Engineer: A phenylalanine on a loop stands out at this site on a Bacteroidota bleomycin resistance protein, with our minibinder's helix lying against it.

The target sequence is MKIEKTIPLLRIFDVNKAREFYIDWLGFQEDWVHQFEENTPYYIQISRGELTFHLTEHYGDCTPGGKVFIDCSDLESFFNELQTRPYKYYRPSIEEAFWAASIMSLTDPFGNRLLFNEYKKA

The starting binder is RIIGVIDNGTGLRYEVEYDDDEGLFYLFIIDEYDDEIGYIPLFNYTVDEALRLERQYAEYYRQVLEALQ

Predicted complex (target, then binder):
């Protein structure tokens, strides 16, 4: 068996709120949207670079409030990018973690959490 | 201040609160021991949207627990 890609599923409750957070603010691309019929749950693939998520309104797919630990580089550049776009009153910060990393923790509108982690050089 | 409370007998209680100092709603998840086990800052929510999310959250876990019976 060879792993090709890992895609976390995140539970959402409102597509418009999800788009504001992930697409409009965090700069994810909406790759495709699936819905069996009008007014049924949405299932959406989003991506930014190597990071891909599925956002789901289907209650059986996953629990809400999951957390994704995301190893990255150039975290300050991403932080500065987020400052150029408003996400009403959200004030993210870069903090220093005890495991020798700079981190930025974000909570989406549904309680899903993203921890962007950049290990420091020794 | 508390805006809405849901206790649907699952062992969890949900509370929507408005934080006047920060100017935003929170959804708190509280266990049967009265301990806050989670919270969600609700940026860009109206009061109606926050109360709707509270109902959706509470209903989700109620349905999951019934399915496990």
């Amino acid at each position: 068996m060879k792993i090709e890609k890992t895609i976390p599923l995140l539970r959402i409750f409102d597509v418009n709120k999800a788009r504001e957070f992930y697409i409009d603010w965090l700069g994810f691309q909406e790759d495709w949207v699936h819905q069996f019929e009008e007014n049924t749950p949405y299932y959406i693939q989003i991506s930014r670079g190597e990071l891909t998520f599925h956002l789901t309104e289907h209650y059986g797919d996953c629990t809400p409030g999951g957390k994704v630990f995301i190893d990255c580089s150039d975290l300050e550049s991403f932080f500065n990018e987020l400052q150029t776009r408003p996400y009403k009153y959200y004030r993210p910060s870069i903090e220093e973690a005890f495991w020798a990393a700079s981190i930025m923790s974000l909570t989406d509108p549904f309680g899903n959490r993203l921890l962007f982690n950049e290990y420091k050089k020794a | 201040r508390i805006i809405g409370v849901i206790d649907n007998g699952t062992g969890l209680r949900y509370e929507v609160e408005y934080d006047d100092d920060e100017g935003l709603f929170y959804l708190f998840i509280i266990d049967e021991y009265d301990d806050e086990i989670g919270y969600i800052p609700l940026f860009n929510y109206t009061v109606d949207e926050a109360l709707r999310l509270e109902r959706q959250y509470a209903e989700y876990y109620r349905q999951v627990l019934e399915a496990l019976q």

Analyst: The structures are modeled, so every binding effect is a prediction rather than a measurement. That phenylalanine is target F13, and the binder's L53, Q56 and Y57 gather around it.

Engineer: The binder's helix residues E49 and R52 form salt bridges with target K17 and D14. What does E49W+R52H do?

Analyst: It scores far below the start, and no reliable binding pose emerges. Losing both charge pairs probably hurts, though their shares can't be separated.

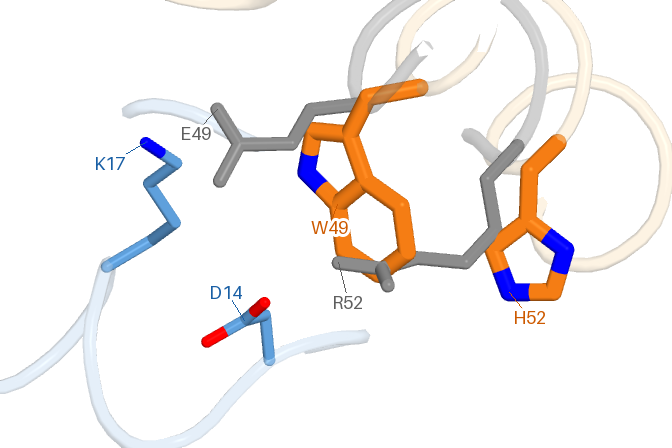
E49W+R52H is overlaid on the earlier pose near target D14 and K17, with old side chains gray, new ones orange and target residues blue. These views use one predicted model apiece and draw its polar contacts as dashes; only those that persist from model to model count as bonds in the text.

Engineer: What about R1G+V64L, in the first strand and the helix? Neither old residue steadily touches the target.

Analyst: The predicted effect is positive, making this the running best. The backbone of binder L64 hydrogen-bonds to target Y59. Leucine may steady the helix better than valine, but R1G could also contribute.

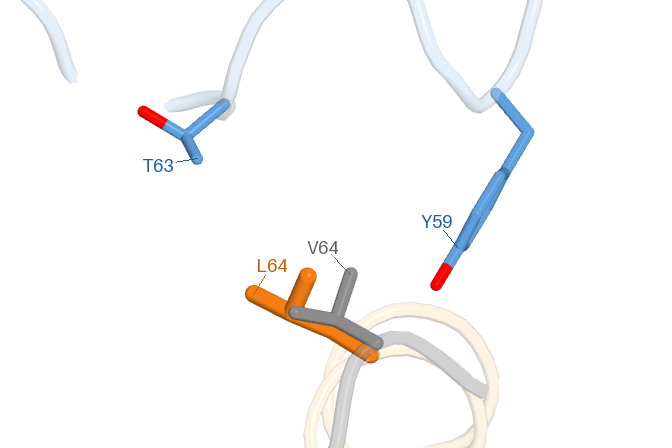
V64L is shown with target Y59 and T63.

Engineer: Binder loop residue N44 touches target K88 and bonds through its backbone to target K17, while helix residue Y61 touches target P64 and bonds to its backbone. How does N44Y+Y61Q fare?

Analyst: It is predicted to be very damaging, leaving the binder's placement uncertain. Crowding at the loop or losing the ring against target P64 could be responsible.

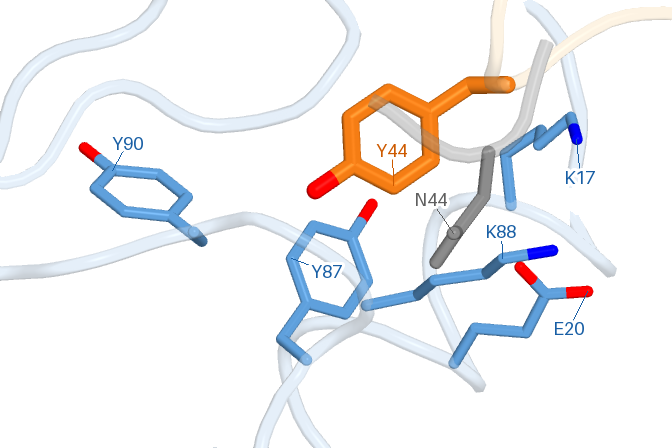
N44Y is overlaid on the earlier pose near target K17, E20 and K88.

Engineer: And I40K+L53V? Binder I40, in the fourth strand, rests on target F110 and G111, and helix residue L53 meets target F13.

Analyst: The design scores far below the running best and has no dependable pose. A charge in one nonpolar contact and a shorter side chain in another plausibly undermine the packing.

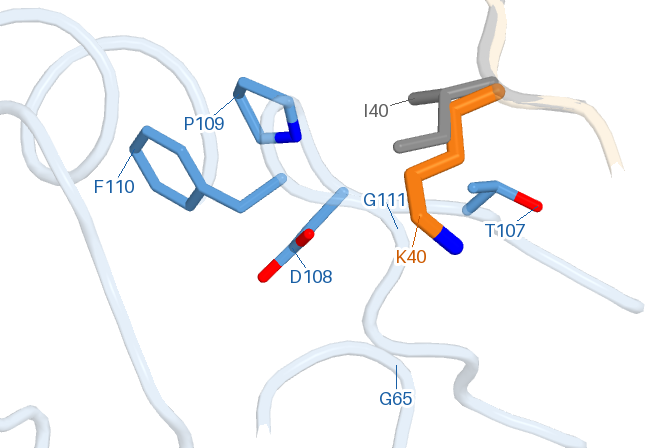
I40K is overlaid on the earlier pose beside target F110 and G111.

Engineer: T10D+N44D changes two binder loops. T10 has no lasting contact, and N44 meets target K17 and K88.

Analyst: The predicted effect is strongly negative. Binder D44 forms a salt bridge with target K88 and a hydrogen bond with target Y89, but the pose shifts and binder Q63 loses its backbone bond to target Y59. The local gain may come at the expense of the wider fit.

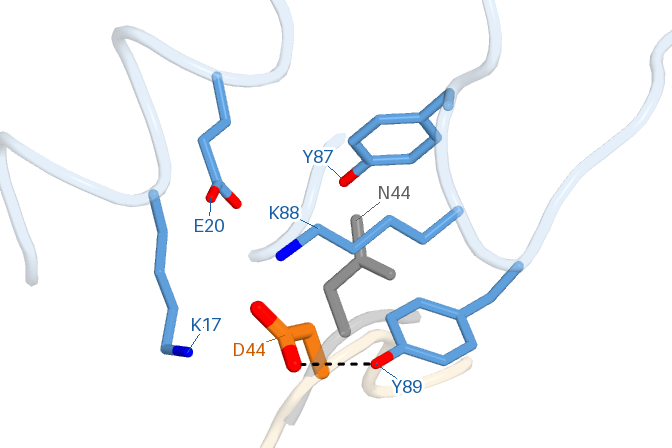
N44D is shown with target K17, K88 and Y89.

Engineer: Near the end of the binder's helix, A67 has no steady partner. What happens with A67D?

Analyst: It is predicted to be advantageous and joins the running best. D67 lies against target Y59 and hydrogen-bonds to it, probably securing the helix end. Binder N44 and Q56 gain bonds to the target backbone, while binder Y60 loses one.

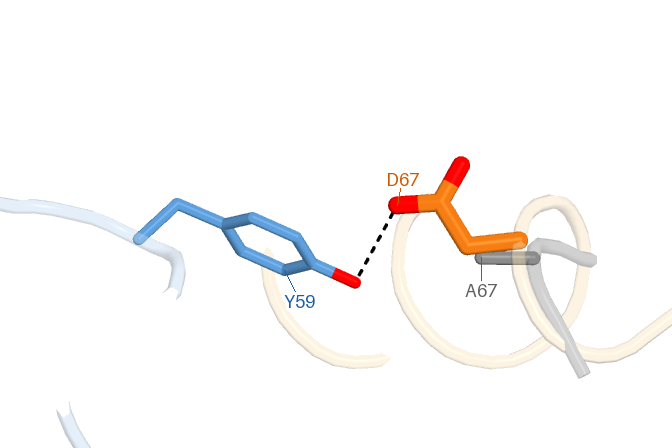
A67D is shown beside target Y59.

Engineer: Take Y57F+L65Y, both in the helix. Binder Y57 touches target F13 and P64 and bonds to the backbone of target F110; L65 has no regular contact.

Analyst: The pair is predicted to be tolerated, and the running best stays. F57 touches all three target residues without the hydrogen bond, suggesting that the hydroxyl is dispensable. Y65 finds no steady partner.

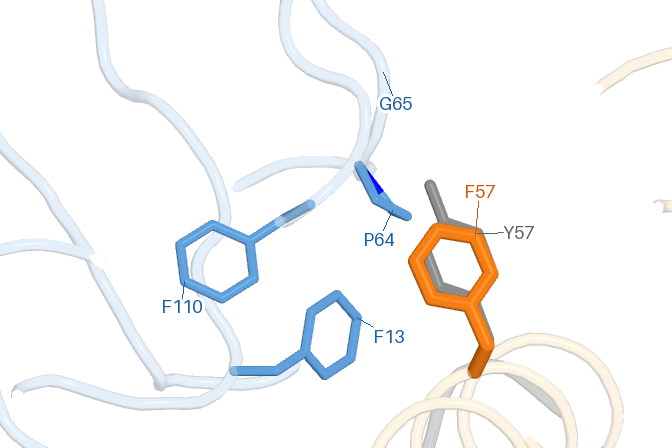
Y57F is shown among target F13, P64 and F110.

Engineer: What of I40V+L53V+D67V? The strand isoleucine meets target F110 and G111, and the two helix residues meet target F13 and Y59.

Analyst: This scores far below the running best, with no convincing pose. Valine may weaken several contacts at once, and it suits helices poorly, but no single mutation can be blamed.

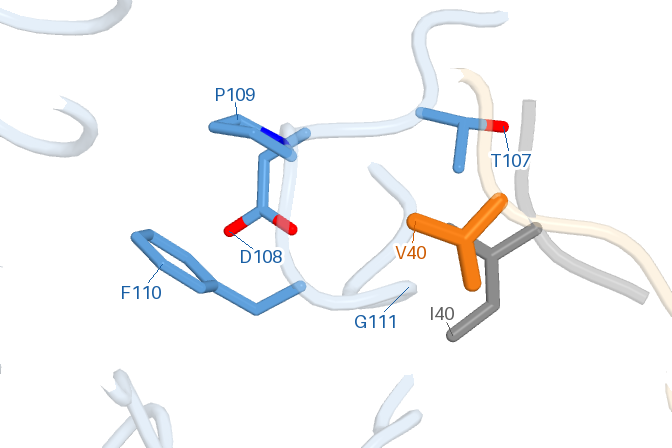
I40V is shown with target T107, F110 and G111.

Engineer: Suppose I40H alone changes that strand contact with target F110 and G111.

Analyst: The predicted effect is negative. Histidine reaches the same partners, so its flat, polar ring presumably suits this patch less well than an aliphatic side chain.

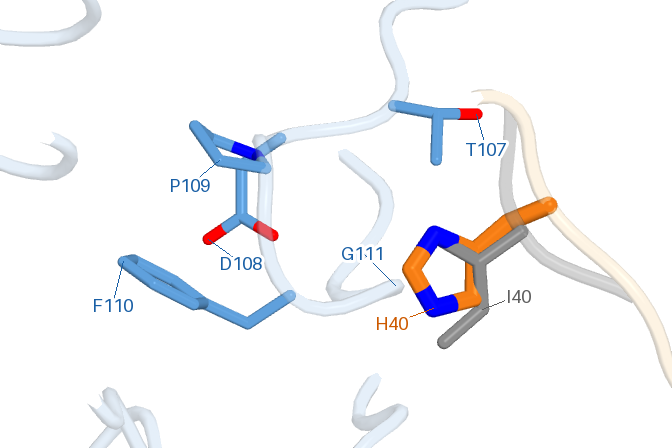
I40H is shown against target F110 and G111.

Engineer: And D67Y, replacing the helix aspartate that bonds to target Y59?

Analyst: It scores below the running best. The new tyrosine makes no steady contact. Binder Y60 and Y61 regain bonds to the target backbone, but these apparently don't compensate.

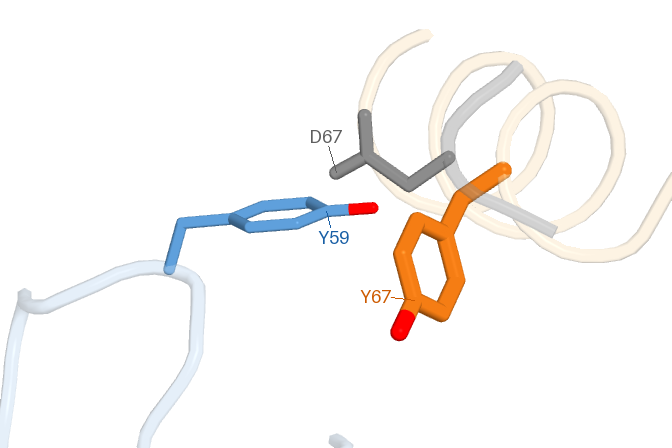
D67Y is shown near target Y59.

Engineer: Binder loop residue F43 sits against target Y87, Y89 and Y90. In the helix, E49 pairs with target K17, and Y57 meets target F13, P64 and F110. How does F43Y+E49Y+Y57S do?

Analyst: It is predicted to be severely damaging, and no trustworthy pose remains. Removing a salt bridge and a packed ring could explain that, as could adding a hydroxyl within the aromatic cluster.

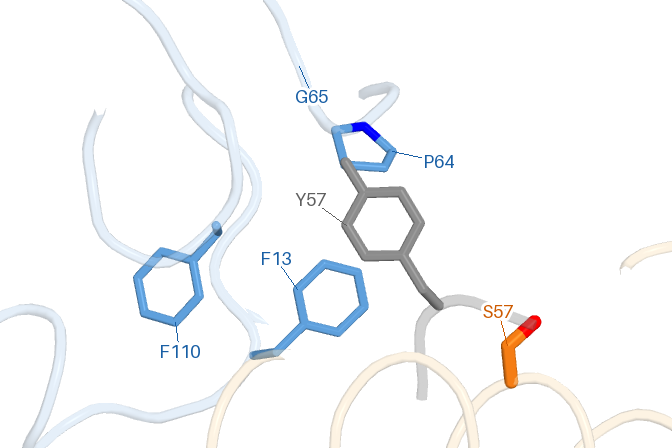
Y57S is overlaid on the earlier pose near target F13, P64 and F110.

Engineer: Consider Y14F+L24I+Y57F. Binder Y14 and L24, in the second and third strands, lack steady contacts, while Y57 meets target F13, P64 and F110.

Analyst: This scores above the running best and replaces it. Binder I24 now touches target Y89, and F57 stays against target F13 and P64, though the helix loses some packing elsewhere. Isoleucine's new contact and preference for strands may help, but its contribution isn't isolated.

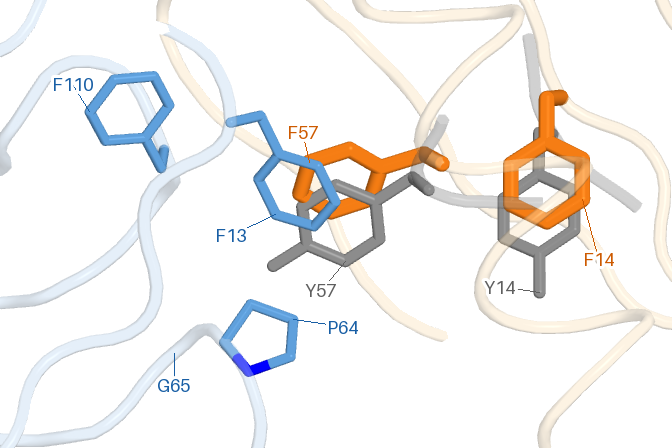
Y57F and Y14F are shown with target F13, P64 and F110.

Engineer: Binder D67 still hydrogen-bonds to target Y59. What does D67V do by itself?

Analyst: It is predicted to be damaging. Valine can't make that bond and holds no steady contact, which supports a role for aspartate's polar group at this helix end.

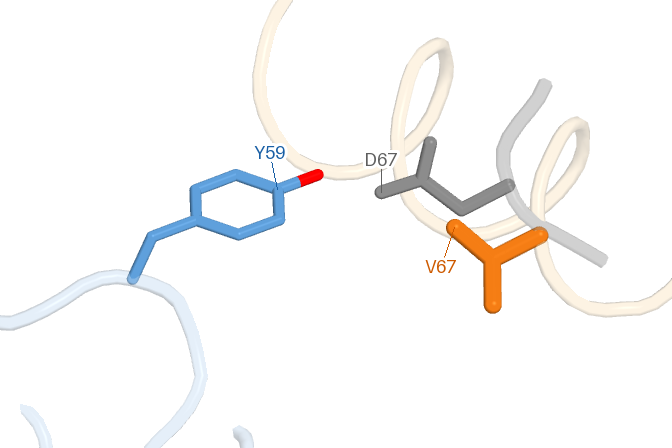
D67V is shown near target Y59.

Engineer: How about D48E, at a helix position with no consistent target contact?

Analyst: The predicted effect is neutral, so it isn't kept. Glutamate preserves the charge and likewise finds no partner, which probably explains it.

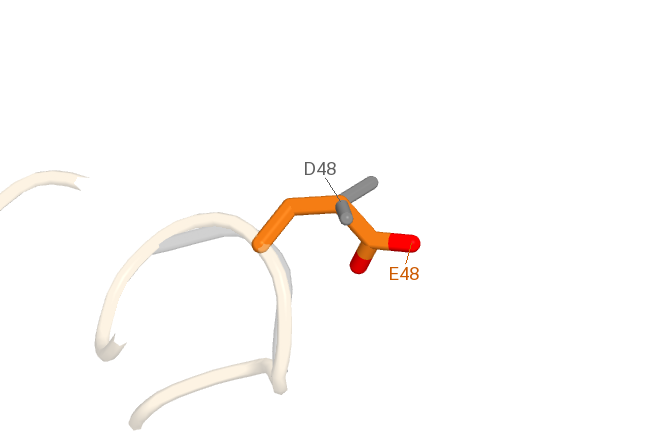
D48E is shown with no target residue close enough to draw.

Engineer: And E15Q+I40V+D48E? Binder E15 is in the second strand, and of the three only I40 steadily touches the target, at F110 and G111.

Analyst: It scores about level with the running best, which stays. Valine retains both contacts, apparently supplying enough nonpolar surface, and the other two positions remain unengaged.

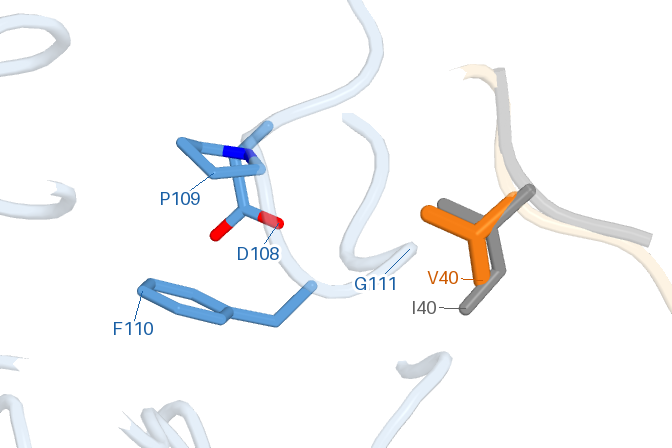
I40V is shown beside target P109, F110 and G111.

Engineer: Binder E66, in the helix, has no stable target contact. What follows from E66D?

Analyst: It is predicted to be tolerated and isn't carried forward. Aspartate also lacks a partner, so the shortening probably matters little to the interface.

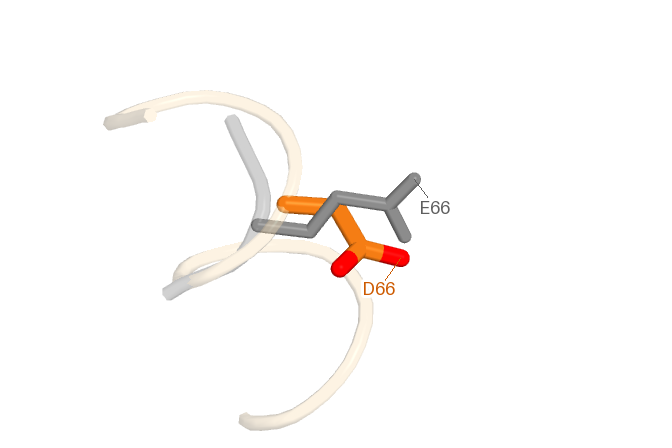
E66D is shown without any nearby target residue.

Engineer: In the third strand, binder G23 just grazes target Y89. Helix residue E49 pairs with target K17, and Y60 lies against target F13, Y59 and P64. What about G23I+E49N+Y60V?

Analyst: The predicted effect is strongly negative, with no clear bound arrangement. The lost charge, the lost ring and the bulk replacing glycine are all plausible causes.

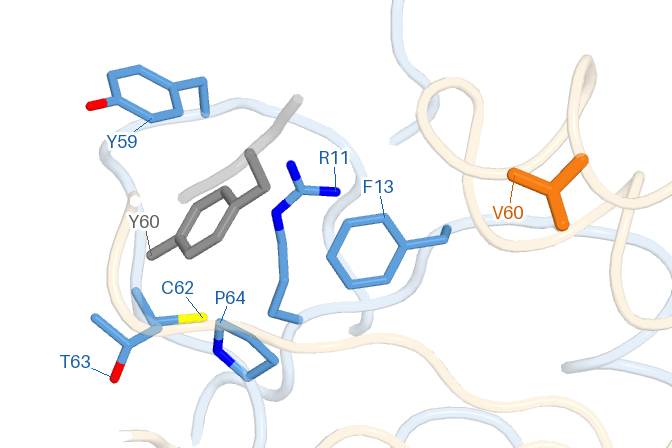
Y60V is overlaid on the earlier pose near target F13, Y59 and P64.

Engineer: What does I40V alone do to the strand's contact with target F110 and G111?

Analyst: It scores about the same as the running best and isn't adopted. Valine keeps both partners, although binder F57 loses touch with target P64. This suggests that the large drop with I40V+L53V+D67V owes more to its helix mutations.

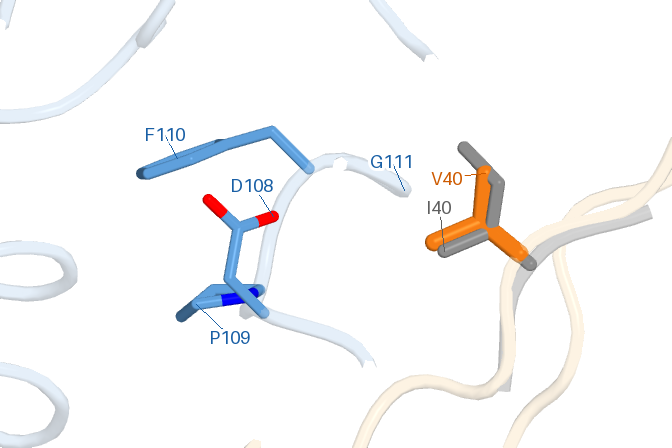
I40V is shown with target D108, F110 and G111.

Engineer: Which design is best overall?

Analyst: The one carrying R1G+Y14F+L24I+Y57F+V64L+A67D, which scores far above the start and has a confidently predicted interface. Its sequence is GIIGVIDNGTGLRFEVEYDDDEGIFYLFIIDEYDDEIGYIPLFNYTVDEALRLERQFAEYYRQLLEDLQ

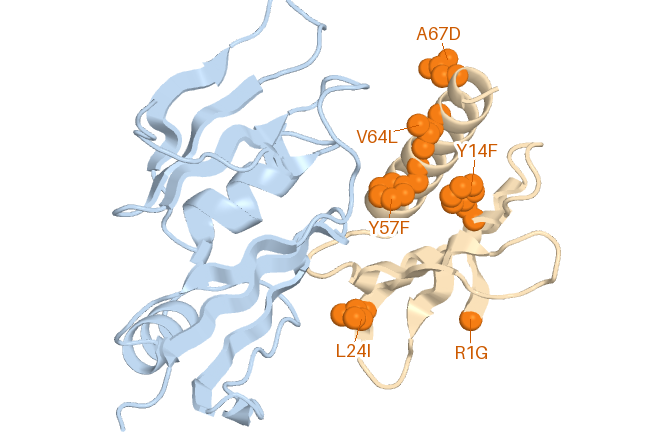
The whole final complex shows the target in pale blue, the binder in pale orange and the side chains that differ from the start as orange spheres.

Engineer: So what does this target want from a binder?

Analyst: The predictions favor nonpolar packing with polar contacts around it. Binder L53, F57 and Y60 cover target F13, and the two rings also reach target P64. Binder position 40 suits isoleucine or valine against target F110 and G111. Binder F43 meets the target's tyrosine cluster, where I24 adds a contact, and binder Y45 rests on target P109.

Around these, the predictions favor aspartate at binder position 67 for target Y59, asparagine at 44 beside target K88, and the salt bridges from binder E49 and R52 to target K17 and D14. Single mutations argue against histidine at 40 and against tyrosine or valine at 67. Removing the salt bridges, replacing N44, putting lysine at 40 or shrinking the binder's side chains around target F13 also looks unfavorable, though that evidence comes only from combined mutations.